Student: The target is the phage tail assembly chaperone protein, TAC, from Eubacteriales: MNKTFQWNGEKFYFSALEAETTRKFIPEATKTAKALEDYEKDVVGVGNLLSADDIIAECKIIDAFLDTILGEGAVEKMFKGYDLGERVAATQKLTHLNNAQVKEYGETASKGLFA

The starting nanobody, numbered sequentially along its chain, is: EVQLVESGGGVVQPGRSLRLSCAASGFRFSLYYMHWVRQAPGKGLEWIGNIDATGITEYNPSLKSLVTISRDDSTNTLYLQMNSLRAEDTAIYYCARGNIFIGGPYIGRLDYWGKGTLVTVSS

Predicted structure:
Amino acid sequence: MNKTFQWNGEKFYFSALEAETTRKFIPEATKTAKALEDYEKDVVGVGNLLSADDIIAECKIIDAFLDTILGEGAVEKMFKGYDLGERVAATQKLTHLNNAQVKEYGETASKGLFA
Amino acid sequence: EVQLVESGGGVVQPGRSLRLSCAASGFRFSLYYMHWVRQAPGKGLEWIGNIDATGITEYNPSLKSLVTISRDDSTNTLYLQMNSLRAEDTAIYYCARGNIFIGGPYIGRLDYWGKGTLVTVSS
């Protein structure tokens, strides 16, 4: 089972099946998605383009999620500037790793004849 | 206001192909996982698949060979291509918004749904 998340040559431990990860991942993702939605509704205005300051603000919202999941200081190692698309891509790569670990465990449990 | 509007449903003959569309508005479409889900008459919801912001797809293994999901972020449109349609593919097909961060087949985590488009596969 691959327990290493990588971005821009930086490596971080990540295990979807640890209790602390499970406790954090879904609630923090939900909280972050709501924070982005609220920022766009309350500050940007629905239908408006993001300014440069809005891009920075949304990056910081995502950065708080990534530091919570991967460890304080992770974002500083992962990114050099404020690129919202990059934050989204990195977060989705982390989600793919989570899903792959859960799937591999499910396959191993079935094969191991746990009954 | 988040809106998802499916189109392209109708009556088709078995063996034919069909492409469904979902027009999205009221949110930053390009950032979200987007999903297709269907419900055959008298059955529960069946997850078809999703696509993330980077174009990477996940599919229900039982449908993987029959469907293709794509997105066009310039028009805020999600697509479902279905091939070699069978009578058992008769269903209401829904477009649903996922999370920016969470993929997978977790139907209960989809927060906005379209009204659906009916596909009937019939001779």

Tutor: All structures and binding changes here come from computational predictions, not laboratory measurements.

Student: Does R28Q+D52S in the binder do anything to binding at all?

Tutor: Yes, it is predicted to weaken it. In the starting binder, R28 rests against target L50, while D52 touches target Q92 and hydrogen-bonds to target H96. The variant has no reliable placement, so its new contacts are unknown.

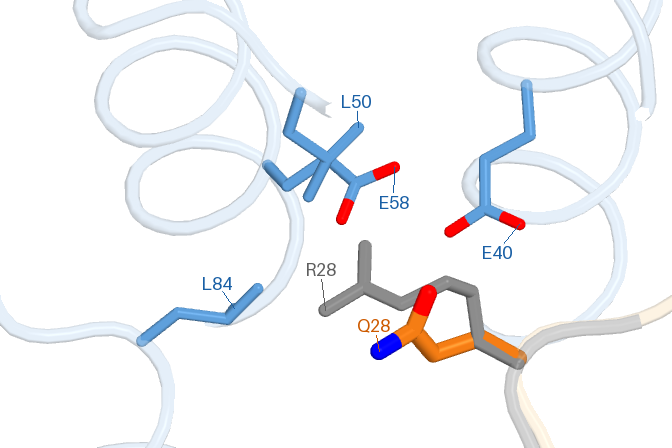
R28Q is overlaid on the earlier pose near target E40, L50 and E58, with the old side chain gray, the new one orange and target residues blue. In every panel, a dashed line is a polar contact in that particular model; the discussion ignores those that don't recur across predictions.

Student: Might the R28L+D52N variant be expected to bind more poorly?

Tutor: Yes, poorer binding is expected. Asparagine keeps the shape of D52 but drops the charge beside target H96, and leucine removes the charge at binder position 28. With no dependable pose, either could be responsible.

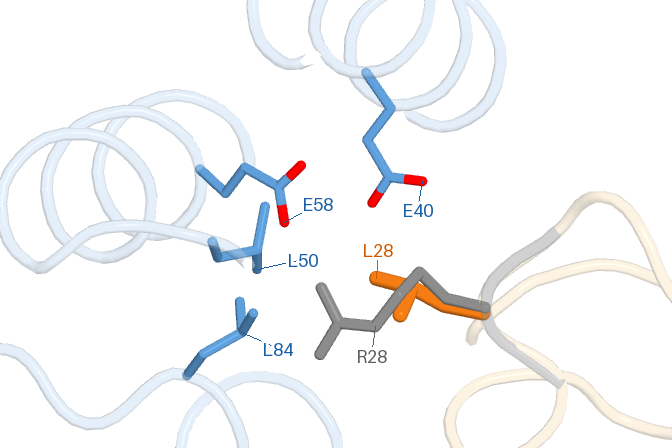
R28L is overlaid on the earlier pose near target E40, L50 and E58.

Student: If the binder carried R28Y+D52Y+N99V, would binding get stronger?

Tutor: No, it should weaken instead. Bulky rings replace two charged contact residues, and valine replaces binder N99, which only grazes target A33. Crowding is possible, but the modelled complex is too uncertain to tell.

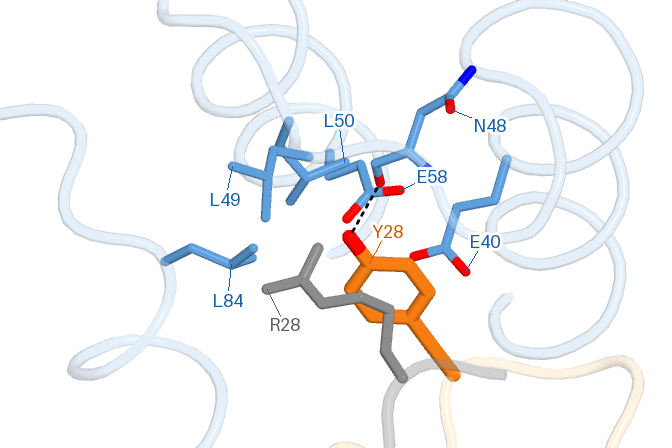
R28Y is shown with target E40, L50 and E58.

Student: Is complex formation favoured or disfavoured by R28N+D52N+I102P?

Tutor: Disfavoured, in the prediction. Besides changing R28 and D52 again, it puts a backbone-constraining proline where binder I102 lies against target I26 and A29. No convincing pose emerges to separate these effects.

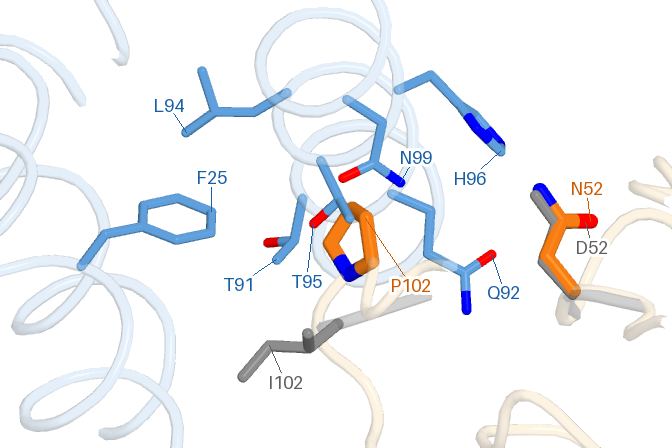
I102P+D52N is overlaid on the earlier pose near target F25, Q92, T95 and H96.

Student: Say whether G26M+G104S hurts or helps binding.

Tutor: Neither, as computed. Binder M26 settles against target V46, which glycine only brushed, while binder position 104 still just skims target N99. Binder I107 also meets target I26, but these added contacts bring no clear benefit. The starting design remains the running best.

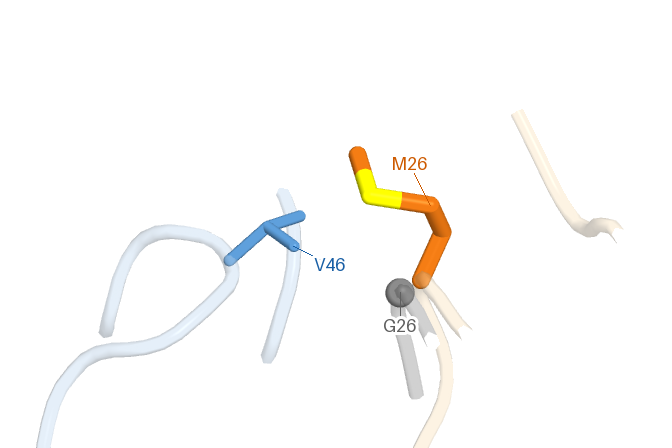
G26M is shown with target V46.

Student: Does D52K+T54I+Y106F affect binding at all?

Tutor: Yes, predicted binding weakens. Lysine reverses the charge beside target H96, isoleucine replaces the threonine against target A89, and binder Y106 has no stable contact to lose. The charge reversal is a plausible cause, but it isn't isolated and the new pose is unreliable.

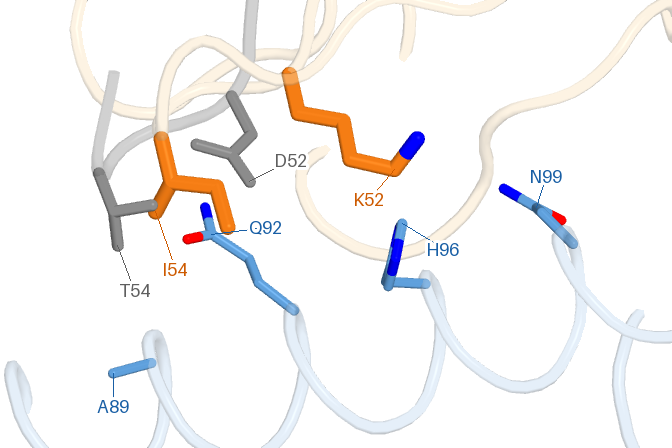
D52K+T54I is shown with target A89, Q92 and H96.

Student: Might the A53Q variant bind more poorly?

Tutor: Yes, poorer binding is expected. Binder A53 makes a backbone hydrogen bond to target Q92, and with glutamine there the binder finds no well-defined placement. Space for a long side chain may be limited.

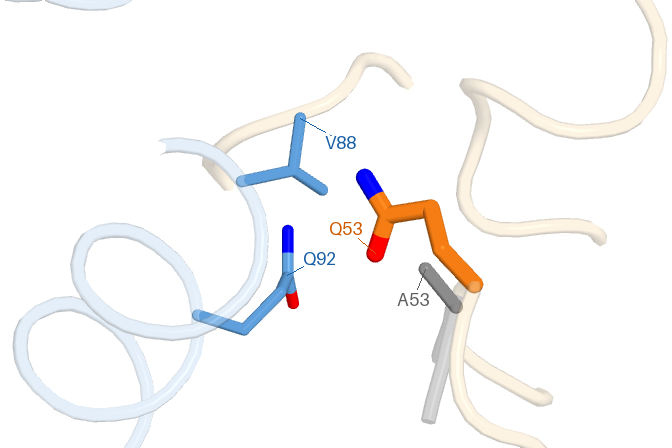
A53Q is shown with target V88 and Q92.

Student: If the binder carried T54Q+G108E, would binding get stronger?

Tutor: Yes, it is predicted to, and this becomes the running best. Q54 leans on target A89 as threonine did, and binder position 108 makes no lasting contact either way. Elsewhere, binder R28 gains a salt bridge to target E58, and binder L31 a backbone hydrogen bond to target Q92. The benefit may be indirect, and neither replacement can be credited alone.

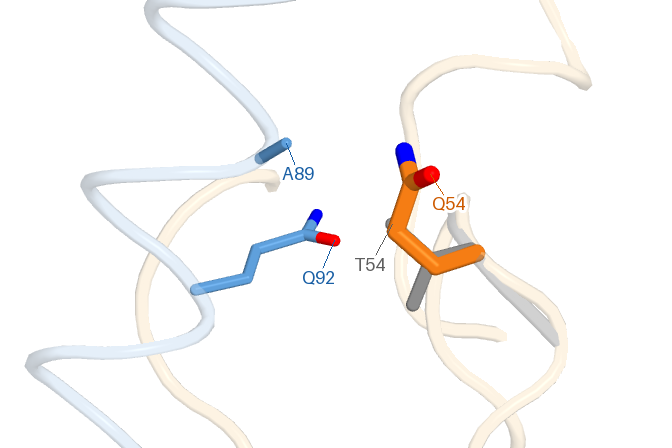
T54Q is shown with target A89 and Q92.

Student: Is complex formation favoured or disfavoured by Y33F?

Tutor: Strongly favoured, according to the prediction. In the running best, Y33 lies against target Q92, whereas F33 reaches target Q92, T95 and H96. Only a hydroxyl is removed, suggesting that a fully nonpolar side chain sits better on this helical surface. F33 is carried forward.

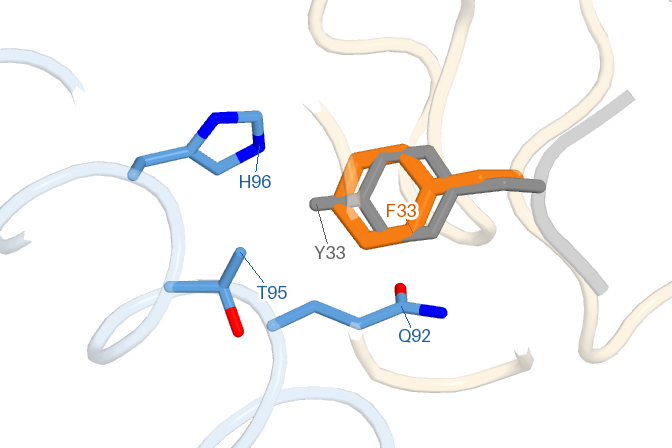
Y33F is shown with target Q92, T95 and H96.

Student: Say whether S30R+A53S+I102L hurts or helps.

Tutor: It helps predicted binding, and all three join the running best. S53 keeps the backbone hydrogen bond to target Q92 and adds another through its small hydroxyl side chain. L102 covers target I26 and A29 as isoleucine did, and binder position 30 still has no steady partner.

Elsewhere, binder R28 gains a hydrogen bond to the backbone of target L36, and binder I100 also meets that leucine. Target V88 gains contact with binder F101 and loses it with binder L31. The serine's extra bond is an appealing explanation, but its share is unknown.

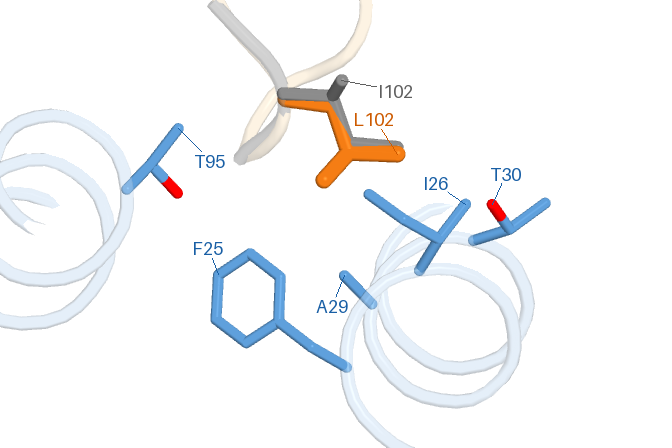
I102L is shown with target I26 and A29.

Student: Does F33Y+S53G do anything to binding?

Tutor: Yes, it greatly weakens modelled binding. Y33 only grazes target T95 and H96, where F33 pressed against target Q92 and H96, and G53 loses both hydrogen bonds to that glutamine. The binder's own E58 also leaves target H96. This fits the earlier preference for phenylalanine, though glycine may contribute too.

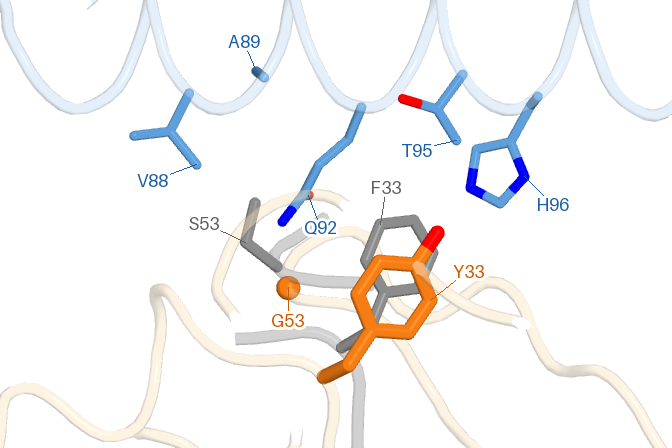
F33Y+S53G is shown with target Q92, T95 and H96.

Student: Might R28K+F33S+D52S be expected to bind more poorly?

Tutor: Yes, far poorer binding is expected. Binder R28 now forms salt bridges with target E40 and E58, and lysine keeps its charge but not its branched hydrogen-bonding tip. The serines shorten two side chains that meet target Q92 and H96. Without a trustworthy pose, the cause stays open.

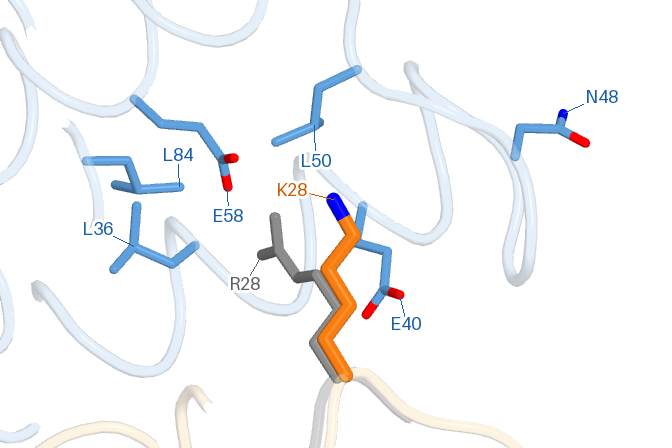
R28K is overlaid on the earlier pose near target L36, E40 and E58.

Student: If the binder carried I56P, would it bind more strongly?

Tutor: No, binding should weaken sharply instead. Proline still touches target H96, as isoleucine does, so that contact doesn't explain it. Binder R28 loses its bond to target L36 and meets target L50, while binder L31 returns to target V88. Proline may distort its loop and shift the binder's seating.

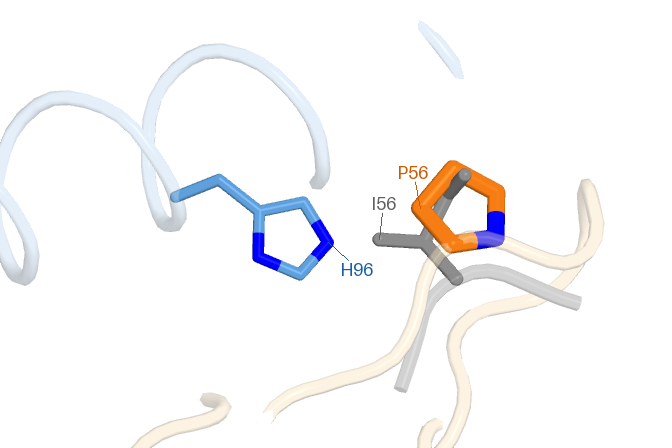
I56P is shown with target H96.

Student: Is complex formation favoured or disfavoured by S53H+R109W?

Tutor: Heavily disfavoured, as computed. H53 gains contact with target V88 and A89, but keeps only the backbone bond to target Q92. W109 rests on target I26 as arginine did, while binder R28 and I100 lose their contacts with target L36. Bulk at position 53 may again be the trouble, although tryptophan can't be excluded.

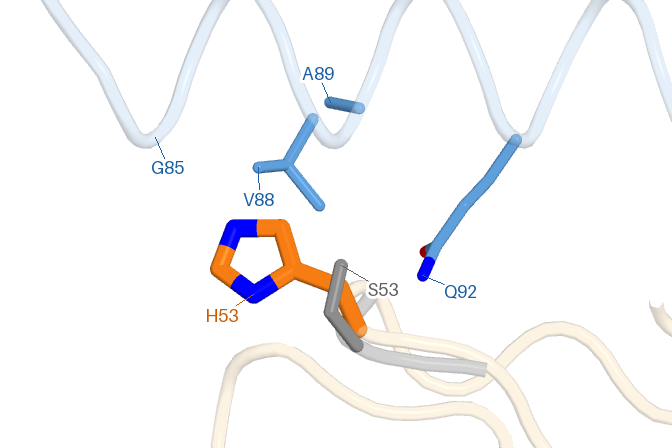
S53H is shown with target V88, A89 and Q92.

Student: Say whether R28V+I56H+G104Q hurts or helps.

Tutor: It hurts predicted binding badly. V28 merely brushes target N48, giving up the salt bridges to target E40 and E58 and the bond to target L36. H56 has only a glancing contact with target H96, as does Q104 with target I26 and N99. The lost charge pairing probably matters, though it isn't isolated.

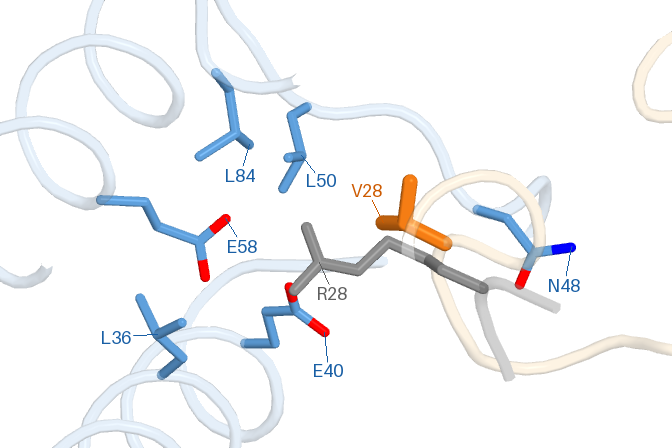
R28V is shown with target L36, E40, N48 and E58.

Student: Does F33L change binding at all?

Tutor: Not really, it is predicted to be neutral, so the running best keeps F33. Leucine retains the contact with target Q92 but not H96, suggesting that nonpolar character matters more than a ring. Binder I100 trades target L36 for A33, and binder D111 no longer sits near the like-charged target E37. Binder R28 also loses its bond to target L36, so that bond seems dispensable.

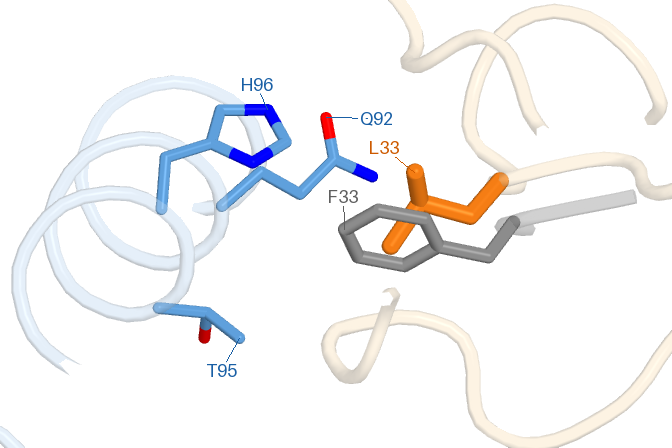
F33L is shown with target Q92, T95 and H96.

Student: Might the S53N variant bind more poorly?

Tutor: Yes, much poorer binding is expected. N53 touches target A89 and Q92 and bonds to the backbone of target G85. It keeps the backbone bond to target Q92 but loses serine's additional one, and binder R28 again releases target L36. The new contacts apparently cannot replace the fit of a small residue.

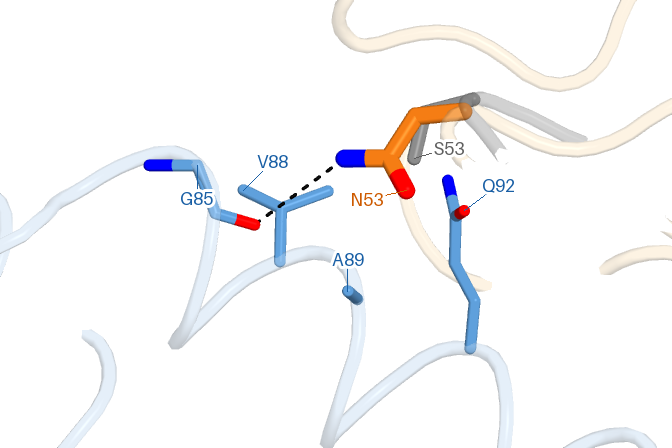
S53N is shown with target G85, A89 and Q92.

Student: Which design comes out best overall?

Tutor: The one carrying S30R+Y33F+A53S+T54Q+I102L+G108E. It has a confidently modelled interface and is predicted to bind far better than the start: EVQLVESGGGVVQPGRSLRLSCAASGFRFRLYFMHWVRQAPGKGLEWIGNIDSQGITEYNPSLKSLVTISRDDSTNTLYLQMNSLRAEDTAIYYCARGNIFLGGPYIERLDYWGKGTLVTVSS

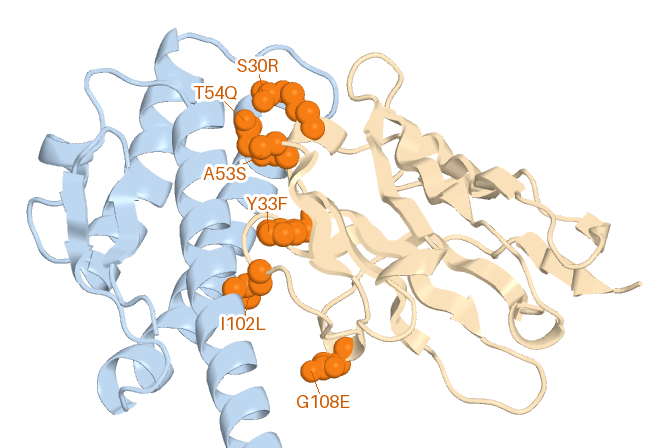
The final complex shows the target in pale blue and the binder in pale orange, with side chains that differ from the start as orange spheres.

Student: What does this target want from a binder?

Tutor: The predictions favour a close fit around target Q92 and H96. That means nonpolar phenylalanine or leucine at binder position 33, and a small residue at 53, where serine adds a hydrogen bond. Binder D52 and I56 meet target H96, while binder L31, S53 and I100 make backbone hydrogen bonds to target Q92.

In the favoured design, hydrophobic I100, F101 and L102 cover a helical patch including target I26, A29, L36 and V88. Positive side chains meet the acidic residues: binder R28 pairs with target E40 and E58, and binder R97 with target E37. The case for R97, I100 and F101 rests on modelled contacts alone.

The predictions argue against tyrosine at binder position 33, larger residues such as asparagine or glutamine at 53, and proline at 56. They also favour keeping R28 and D52, since every variant replacing either fares worse, though always with other replacements alongside.